Biochemist: The target is a Glu S.griseus protease inhibitor-like protein from Mesangiospermae, with this sequence: MHISSPPKYITKQYWKDSWPELVGAKGTEAEATIESENHLVNAVIVKEGMFVTADFRCDRVRVWVNKRGIVTRVPVIG

The starting antibody Fv, numbered sequentially along each chain, is: VH: QVQLQQPGAEVVKPGASVRLSCKASGYTFTKHDMNWVKQRPGQGLEWIGNINPKIGTTNHNEKFKSKATLTADTSSSTAYMQLSSLTSDDSAVYYCARELEYESDMAYWGQGTTLTVSS VL: DVQMTQSPASLSVSVGETVTITCRASENIDLALAWYQQKQGKSPQLLVYAASNLGAGVPSRFSGSGSGTQYSLKINSLQSEDFGSYYCQHYSSTSSTFGSGTKLEIK

This is the structural model for those sequences.
């Protein structure tokens, strides 16, 4: 089950689209790991409490971090 | 410090083509989309299109789809826009602009290139 | 195609006043809206993104609000350096539309 754009993204997957193992990691390390494991995305750091748009992007992974830069949510494509 | 460097001015003849450049520094060029914006004298802002330098995908405002070709050279960290079949309506300031970190906004802007199409 | 209707086209106001500029989208844009300030002869500068987040270094007298199809930029206690043009922008990964602009002039 993917949290992605339904009509555009429901395909057989060849690239990783979720990183549950990165919760608790440093955001900068998570960013590097995500981009090394999926070359078609850019990871972007987002601080908890910031507003974000509700749009979906197949080329973006938001990495939510707390004030200490520690990943607080499972990073996923969206 | 993020910087987008654009030539200040270009003068070209009607019917010609021109390639405008936007040299990026202060960040990893492939990490962010690059946008192009047109502003005619005394007028508002028009979005032309964008490019993802990492994978080469582009999107265009339909109005500019046949007018503008967007490319990027990752080895020189430079985005390009080629404008074809120039007319006086193409005389404008052209900006490149980079998004912030997690939005498709335009947080960083070049100084703009003033294009004059003159017979 | 999302169309943006920005109003007013111009305002003549005095320093110290509070102004509100509005943008209406032709469809729900779910907070995907930014505000820009452009002083004459200069590049635009980001004021607000995601409808309500202030850009870096933007004075707190600026604020953005709204949801759905209706959004506003508010400038409290206008300063002399705030005169210029203001634009809203709806944005997505594949398209962007600017409002027609608001020229803010000294009364």
């Amino acid at each position: 089950m993917h949290i992605s754009s339904p009509p555009k993204y429901i395909t057989k997957q060849y690239w990783k689209d979720s990183w549950p193992e990165l919760v608790g990691a440093k955001g900068t390390e998570a960013e590097a790991t995500i981009e090394s494991e999926n070359h078609l995305v850019n990871a972007v750091i987002v601080k908890e409490g910031m507003f974000v748009t509700a749009d979906f992007r197949c080329d973006r992974v938001r990495v939510w971090v707390n004030k200490r830069g520690i990943v607080t949510r499972v990073p996923v494509i969206g | 410090q993020v910087q987008l460097q654009q030539p200040g001015a270009e003068v070209v003849k009607p019917g010609a083509s021109v390639r405008l450049s936007c040299k990026a520094s202060g960040y990893t060029f492939t990490k962010h989309d690059m946008n192009w914006v047109k502003q005619r004298p005394g007028q508002g802002l028009e979005w032309i299109g964008n490019i993802n330098p990492k994978i080469g995908t582009t999107n265009h405002n339909e109005k500019f789809k046949s007018k503008a070709t967007l490319t990027a050279d990752t080895s020189s960290s430079t985005a390009y826009m080629q404008l074809s079949s120039l007319t006086s309506d193409d005389s404008a300031v052209y900006y490149c602009a980079r998004e912030l970190e997690y939005e498709s906004d335009m947080a960083y802007w070049g100084q703009g290139t003033t294009l004059t199409v003159s017979s | 195609d999302v169309q943006m209707t920005q109003s007013p086209a111009s305002l003549s106001v005095s320093v110290g006043e509070t102004v509100t500029i509005t943008c209406r989208a032709s469809e729900n844009i779910d907070l995907a809206l930014a505000w820009y300030q452009q002083k004459q002869g200069k590049s635009p500068q980001l004021l607000v993104y995601a409808a309500s987040n202030l850009g870096a270094g933007v004075p707190s007298r600026f604020s953005g609000s709204g949801s759905g199809t209706q959004y506003s930029l508010k400038i409290n206690s206008l300063q002399s350096e705030d005169f210029g043009s203001y634009y809203c922008q709806h944005y997505s990964s594949t398209s962007s539309t600017f409002g027609s602009g608001t020229k803010l002039e000294i009364k």

Structural biologist: Every structure and every change in binding here is computed rather than measured.

Biochemist: True or false: mutating light Ser93 to Met weakens predicted binding.

Structural biologist: True, and greatly. This CDR-L3 serine rests against target Arg57. With methionine the complex cannot be modelled reliably, perhaps because a long side chain has no room there.

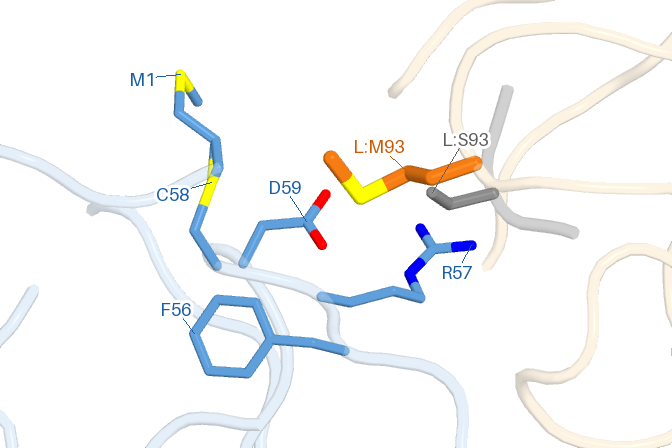
Light Ser93 to Met near target Phe56, Arg57 and Asp59, with the old side chain gray, the new one orange and target residues blue. Dashes in these pictures mark polar contacts in a single prediction; the text follows the consensus of the predictions, so the two can differ.

Biochemist: Is the predicted effect of heavy Ile55 to Pro positive, negative or null?

Structural biologist: Negative. The isoleucine, in CDR-H2, makes a hydrophobic contact with target Leu40. Proline leaves the docking uncertain, possibly because its ring fits that spot less well.

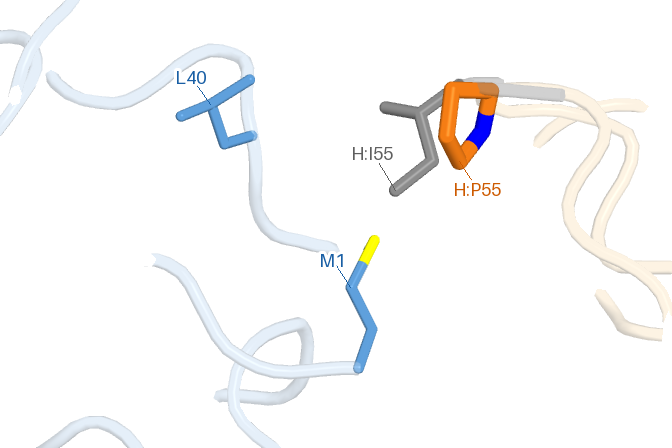
Heavy Ile55 to Pro near target Leu40.

Biochemist: Is heavy Lys31 to Tyr an upgrade?

Structural biologist: No, a large predicted downgrade. This CDR-H1 lysine forms salt bridges with Glu31 and Glu35 on the target's helix and hydrogen bonds with target Asn42 and Ala43. The variant has no dependable pose, but losing a positive charge beside those glutamates is a likely cause.

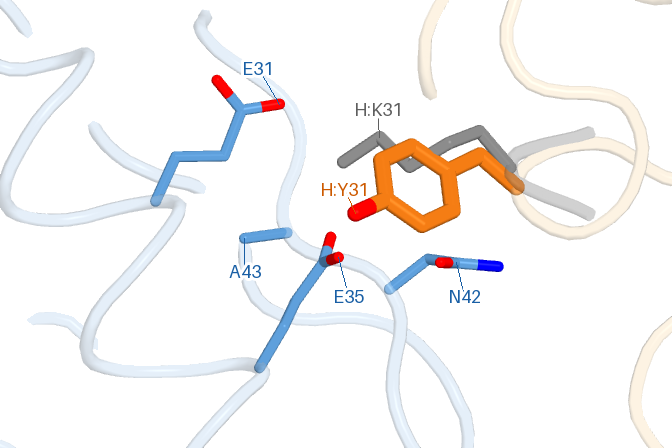
Heavy Lys31 to Tyr, laid onto the earlier design's pose, with target Glu31, Glu35, Asn42 and Ala43.

Biochemist: Does light Tyr91 to Ile bind less tightly than the best design so far?

Structural biologist: No, predicted binding is roughly equal. The CDR-L3 tyrosine lies against target Thr53, while isoleucine makes no lasting contact. Other changes, including a new salt bridge from heavy Lys54 to target Glu35, may compensate.

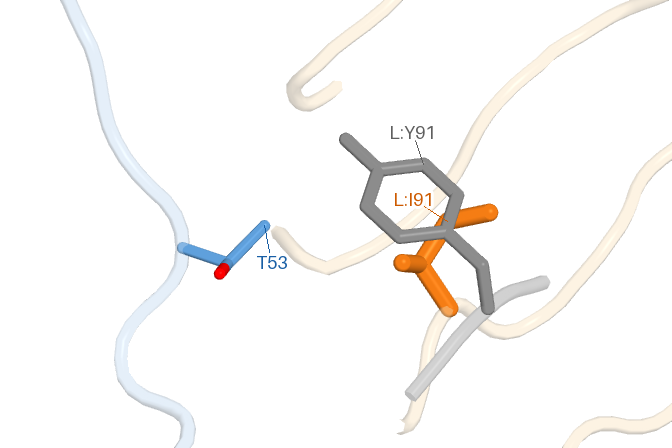
Light Tyr91 to Ile near target Thr53.

Biochemist: Which way does heavy Asp33 to Asn move affinity?

Structural biologist: The predicted effect is null. The CDR-H1 aspartate pairs with target Arg57 but also sits near the negative target Asp59. Neutral asparagine hardly reaches either, so lost attraction and relieved repulsion may cancel.

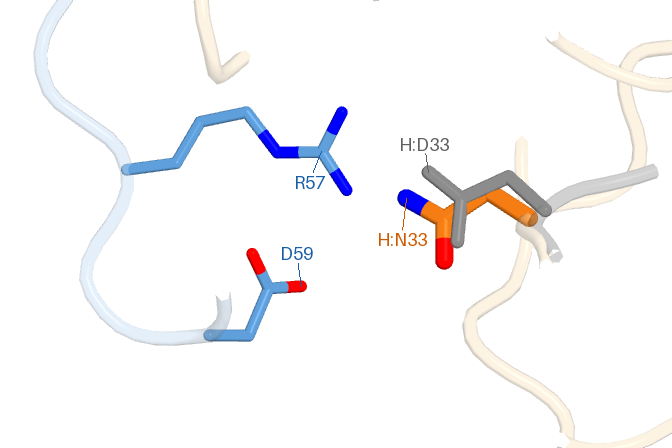
Heavy Asp33 to Asn with target Arg57 and Asp59.

Biochemist: Is heavy Tyr102 to Phe an improvement?

Structural biologist: More of a sidegrade, as modelled. In CDR-H3, tyrosine covers target Val44, Val46 and Val52. Phenylalanine keeps only Val44, while light Leu31 picks up target Phe51. The hydroxyl seems dispensable on this hydrophobic patch.

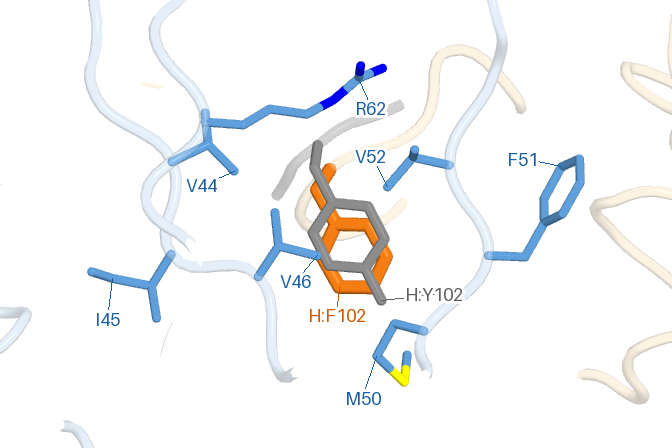
Heavy Tyr102 to Phe with target Val44, Val46 and Val52.

Biochemist: True or false: light Ser93 to Lys loosens binding.

Structural biologist: True, by prediction. Serine's contact with target Arg57 gives way to an uncertain pose. Lysine brings a like charge toward the arginine, but neutral methionine also loses, so length is the likelier shared problem.

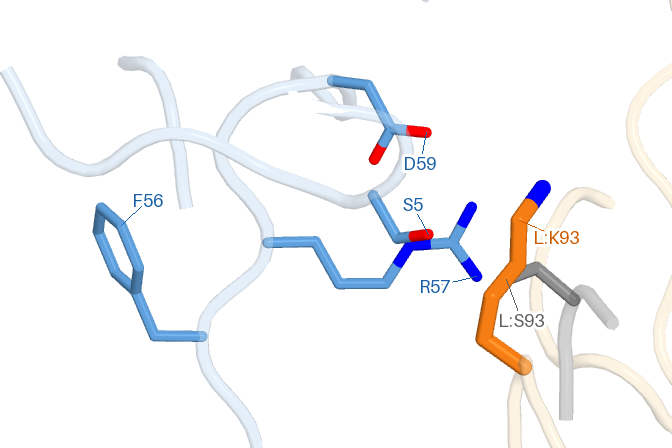
Light Ser93 to Lys near target Phe56, Arg57 and Asp59.

Biochemist: Is heavy Thr30 to Leu positive, negative or null for affinity?

Structural biologist: Negative, in the model. This CDR-H1 threonine hydrogen bonds to target Asn42 through its backbone, and the variant cannot be placed with confidence. Leucine has the same backbone atoms, so the contacts don't explain the loss.

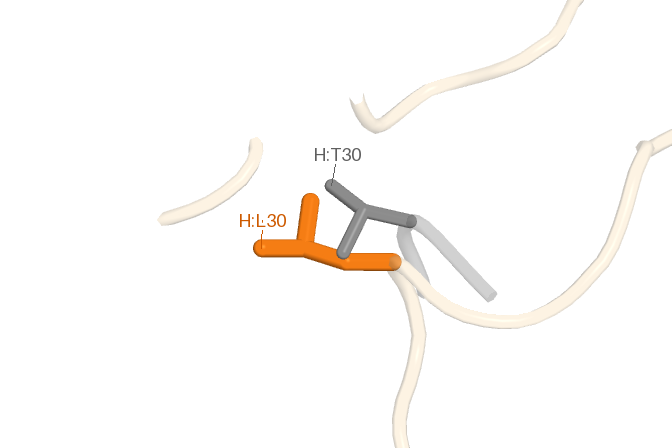
Heavy Thr30 to Leu, with no target residue close enough to draw.

Biochemist: Would light Asn53 to Gly be an upgrade?

Structural biologist: No, a predicted sidegrade. The CDR-L2 asparagine touches target Phe51 and hydrogen bonds to its backbone. Glycine gives up both, though the salt bridge from heavy Lys54 to target Glu35 appears again. The asparagine looks nonessential.

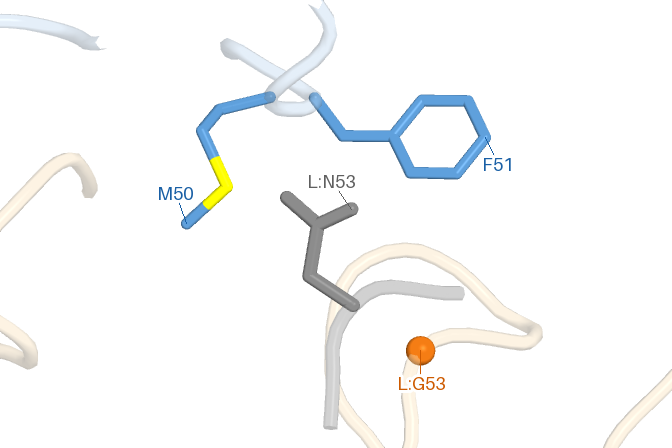
Light Asn53 to Gly near target Met50 and Phe51.

Biochemist: True or false: the heavy Asp33 to Glu variant binds less tightly.

Structural biologist: True, it is predicted to be weaker. Glutamate keeps the charge that pairs aspartate with target Arg57, yet no reliable pose emerges. Since asparagine is tolerated, size may matter more than charge here.

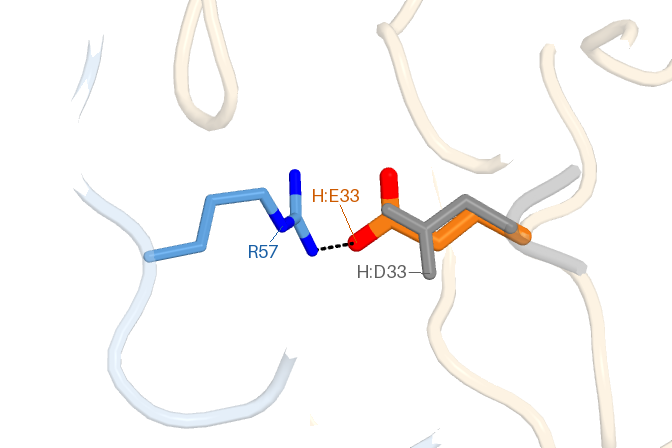
Heavy Asp33 to Glu near target Arg57.

Biochemist: What is the effect of heavy Ile55 to Met?

Structural biologist: Negative for computed affinity. Isoleucine's packing against target Leu40 is replaced by an unsettled complex. Methionine and proline are both nonpolar, which suggests that isoleucine's branched shape matters too.

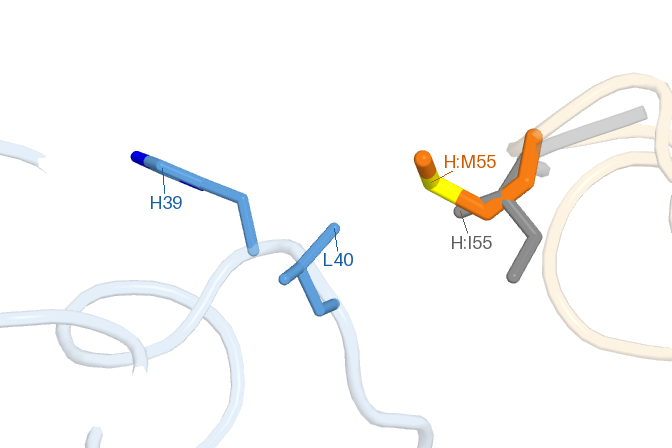
Heavy Ile55 to Met near target His39 and Leu40.

Biochemist: Is heavy Asp105 to Pro an upgrade?

Structural biologist: Yes, a large predicted upgrade, and it becomes the best design so far. Neither residue holds a steady target contact from this CDR-H3 position, but the pose shifts. Heavy Asn52 gains a hydrogen bond to target Asn42, heavy Lys54 a salt bridge with target Glu35, and heavy Ile55 packing against target Val41.

Heavy Asp33 also escapes the repulsion of target Asp59, while heavy Lys31 loses its packing on target Glu35 and its bond to target Ala43. Proline may act by restraining the loop, though removing a negative charge could also contribute.

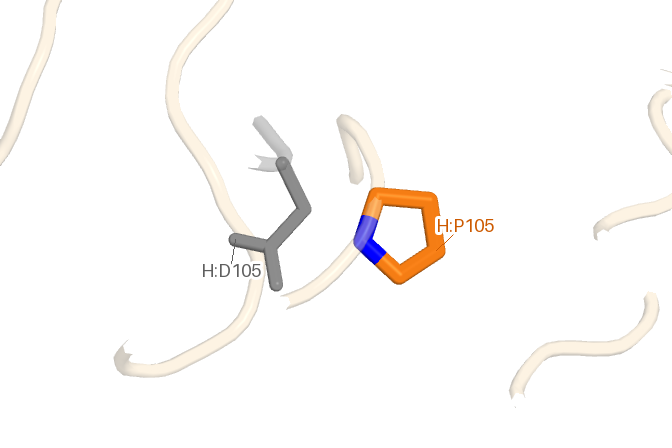
Heavy Asp105 to Pro, with no target residue close enough to draw.

Biochemist: True or false: on that new background, light Ser93 to Ala weakens binding.

Structural biologist: True, according to the prediction. In the shifted pose, serine's side chain hydrogen bonds to target Asp55 and Arg60, and its backbone to target Asp55 and Arg57. Alanine keeps just the backbone bond to Asp55 and rests against Arg57. Being small is apparently not enough without the hydroxyl.

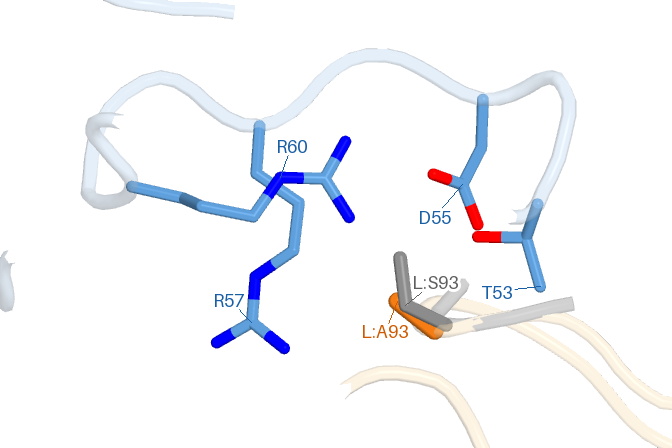
Light Ser93 to Ala with target Asp55, Arg57 and Arg60.

Biochemist: Is the effect of heavy Lys54 to Arg positive, negative or null?

Structural biologist: Strongly negative, as computed. The CDR-H2 lysine pairs with target Glu35, hydrogen bonds to the backbone of target Val41 and leans on target Asn42. Arginine instead touches Leu40 and bonds to Asn42, losing the salt bridge and the backbone bond. Its broad, flat tip probably cannot fit where lysine's compact amine does.

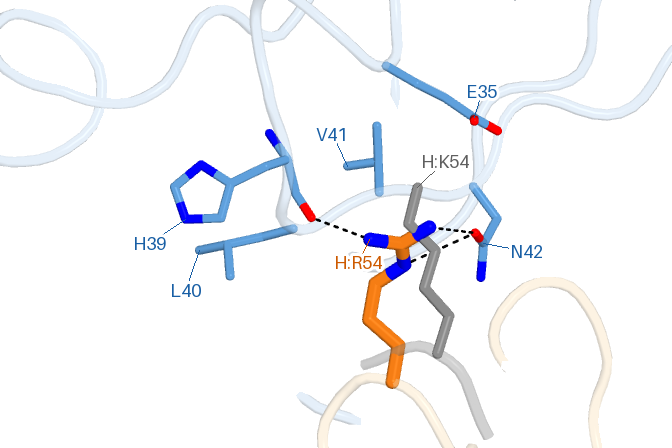
Heavy Lys54 to Arg with target Glu35, Leu40, Val41 and Asn42.

Biochemist: Does light Thr94 to Pro count as an upgrade?

Structural biologist: No, a large downgrade in predicted binding. The CDR-L3 threonine sits against target Arg57, and proline loses that contact. The pose moves too: heavy Asn52, Ile55 and Thr57 lose contacts with target Asn42, Val41 and Asp59, respectively. Heavy Lys31 regains hydrogen bonds, but heavy Asp33 is back near target Asp59. Proline seems to undo much of the earlier rearrangement.

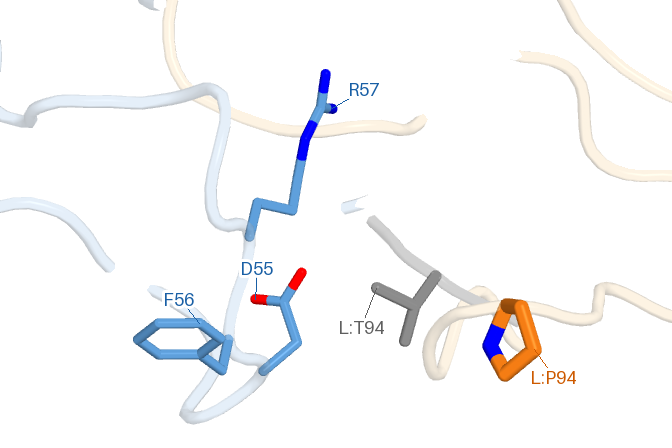
Light Thr94 to Pro near target Asp55, Phe56 and Arg57.

Biochemist: True or false: the heavy Leu100 to Tyr variant binds less tightly than the best design so far.

Structural biologist: False; it is predicted to bind more tightly, and the mutation is kept. Neither side chain at this CDR-H3 position touches the target consistently, so contacts don't account for the gain. Tyrosine might support the loop's shape.

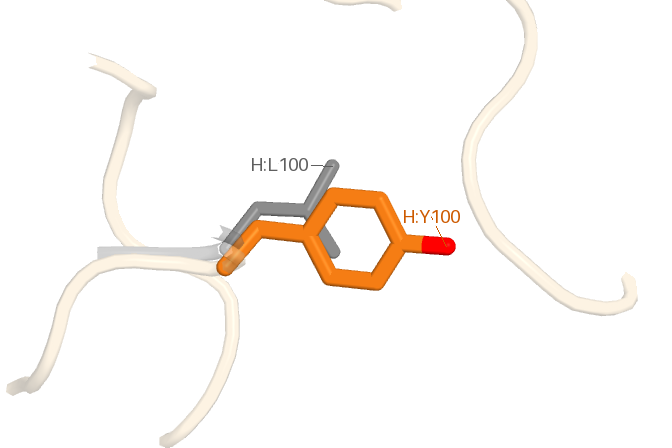
Heavy Leu100 to Tyr, with no target residue close enough to draw.

Biochemist: Which design comes out best overall?

Structural biologist: The one carrying heavy Asp105 to Pro and heavy Leu100 to Tyr. It has a confidently modelled interface and is predicted to bind far better than the start. Its sequence is: VH: QVQLQQPGAEVVKPGASVRLSCKASGYTFTKHDMNWVKQRPGQGLEWIGNINPKIGTTNHNEKFKSKATLTADTSSSTAYMQLSSLTSDDSAVYYCAREYEYESPMAYWGQGTTLTVSS VL: DVQMTQSPASLSVSVGETVTITCRASENIDLALAWYQQKQGKSPQLLVYAASNLGAGVPSRFSGSGSGTQYSLKINSLQSEDFGSYYCQHYSSTSSTFGSGTKLEIK

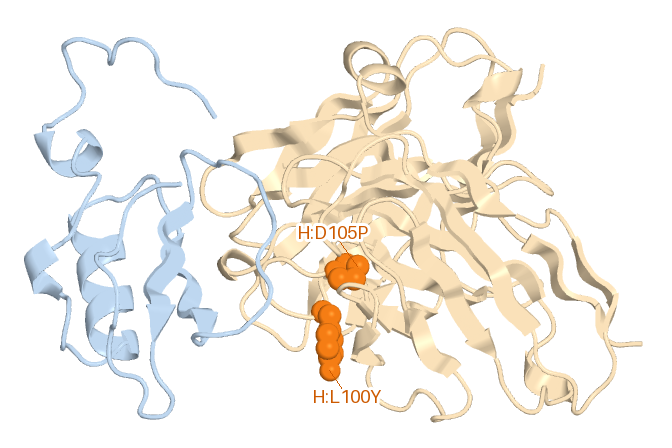
The whole final complex, with the target pale blue, the binder pale orange and the side chains that differ from the start as orange spheres.

Biochemist: So what does this target want from a binder?

Structural biologist: The predictions favor lysines at heavy 31 and 54, facing the target's acidic helix, and isoleucine at heavy 55 against target Leu40 and Val41. They favor serine at light 93, bonding into the target loop around Asp55 and Arg57, with threonine beside it at light 94. Heavy 30 does better as threonine than leucine.

Heavy 33 accepts a short side chain, aspartate or asparagine, and heavy 102 either tyrosine or phenylalanine over target Val44. Light 53 and 91 tolerate the substitutions tried. Heavy Glu103 forms salt bridges with target Arg60 and Arg62 in the final model, though no variant tests it.

The models argue against long side chains at light 93, proline at light 94 or heavy 55, and losing the charge at heavy 31. Even conservative swaps are costly at heavy 33, 54 and 55, where glutamate, arginine and methionine respectively all lose. The predicted gains come from proline at heavy 105 and tyrosine at heavy 100, CDR-H3 residues that seem to help by positioning the ones that touch the target.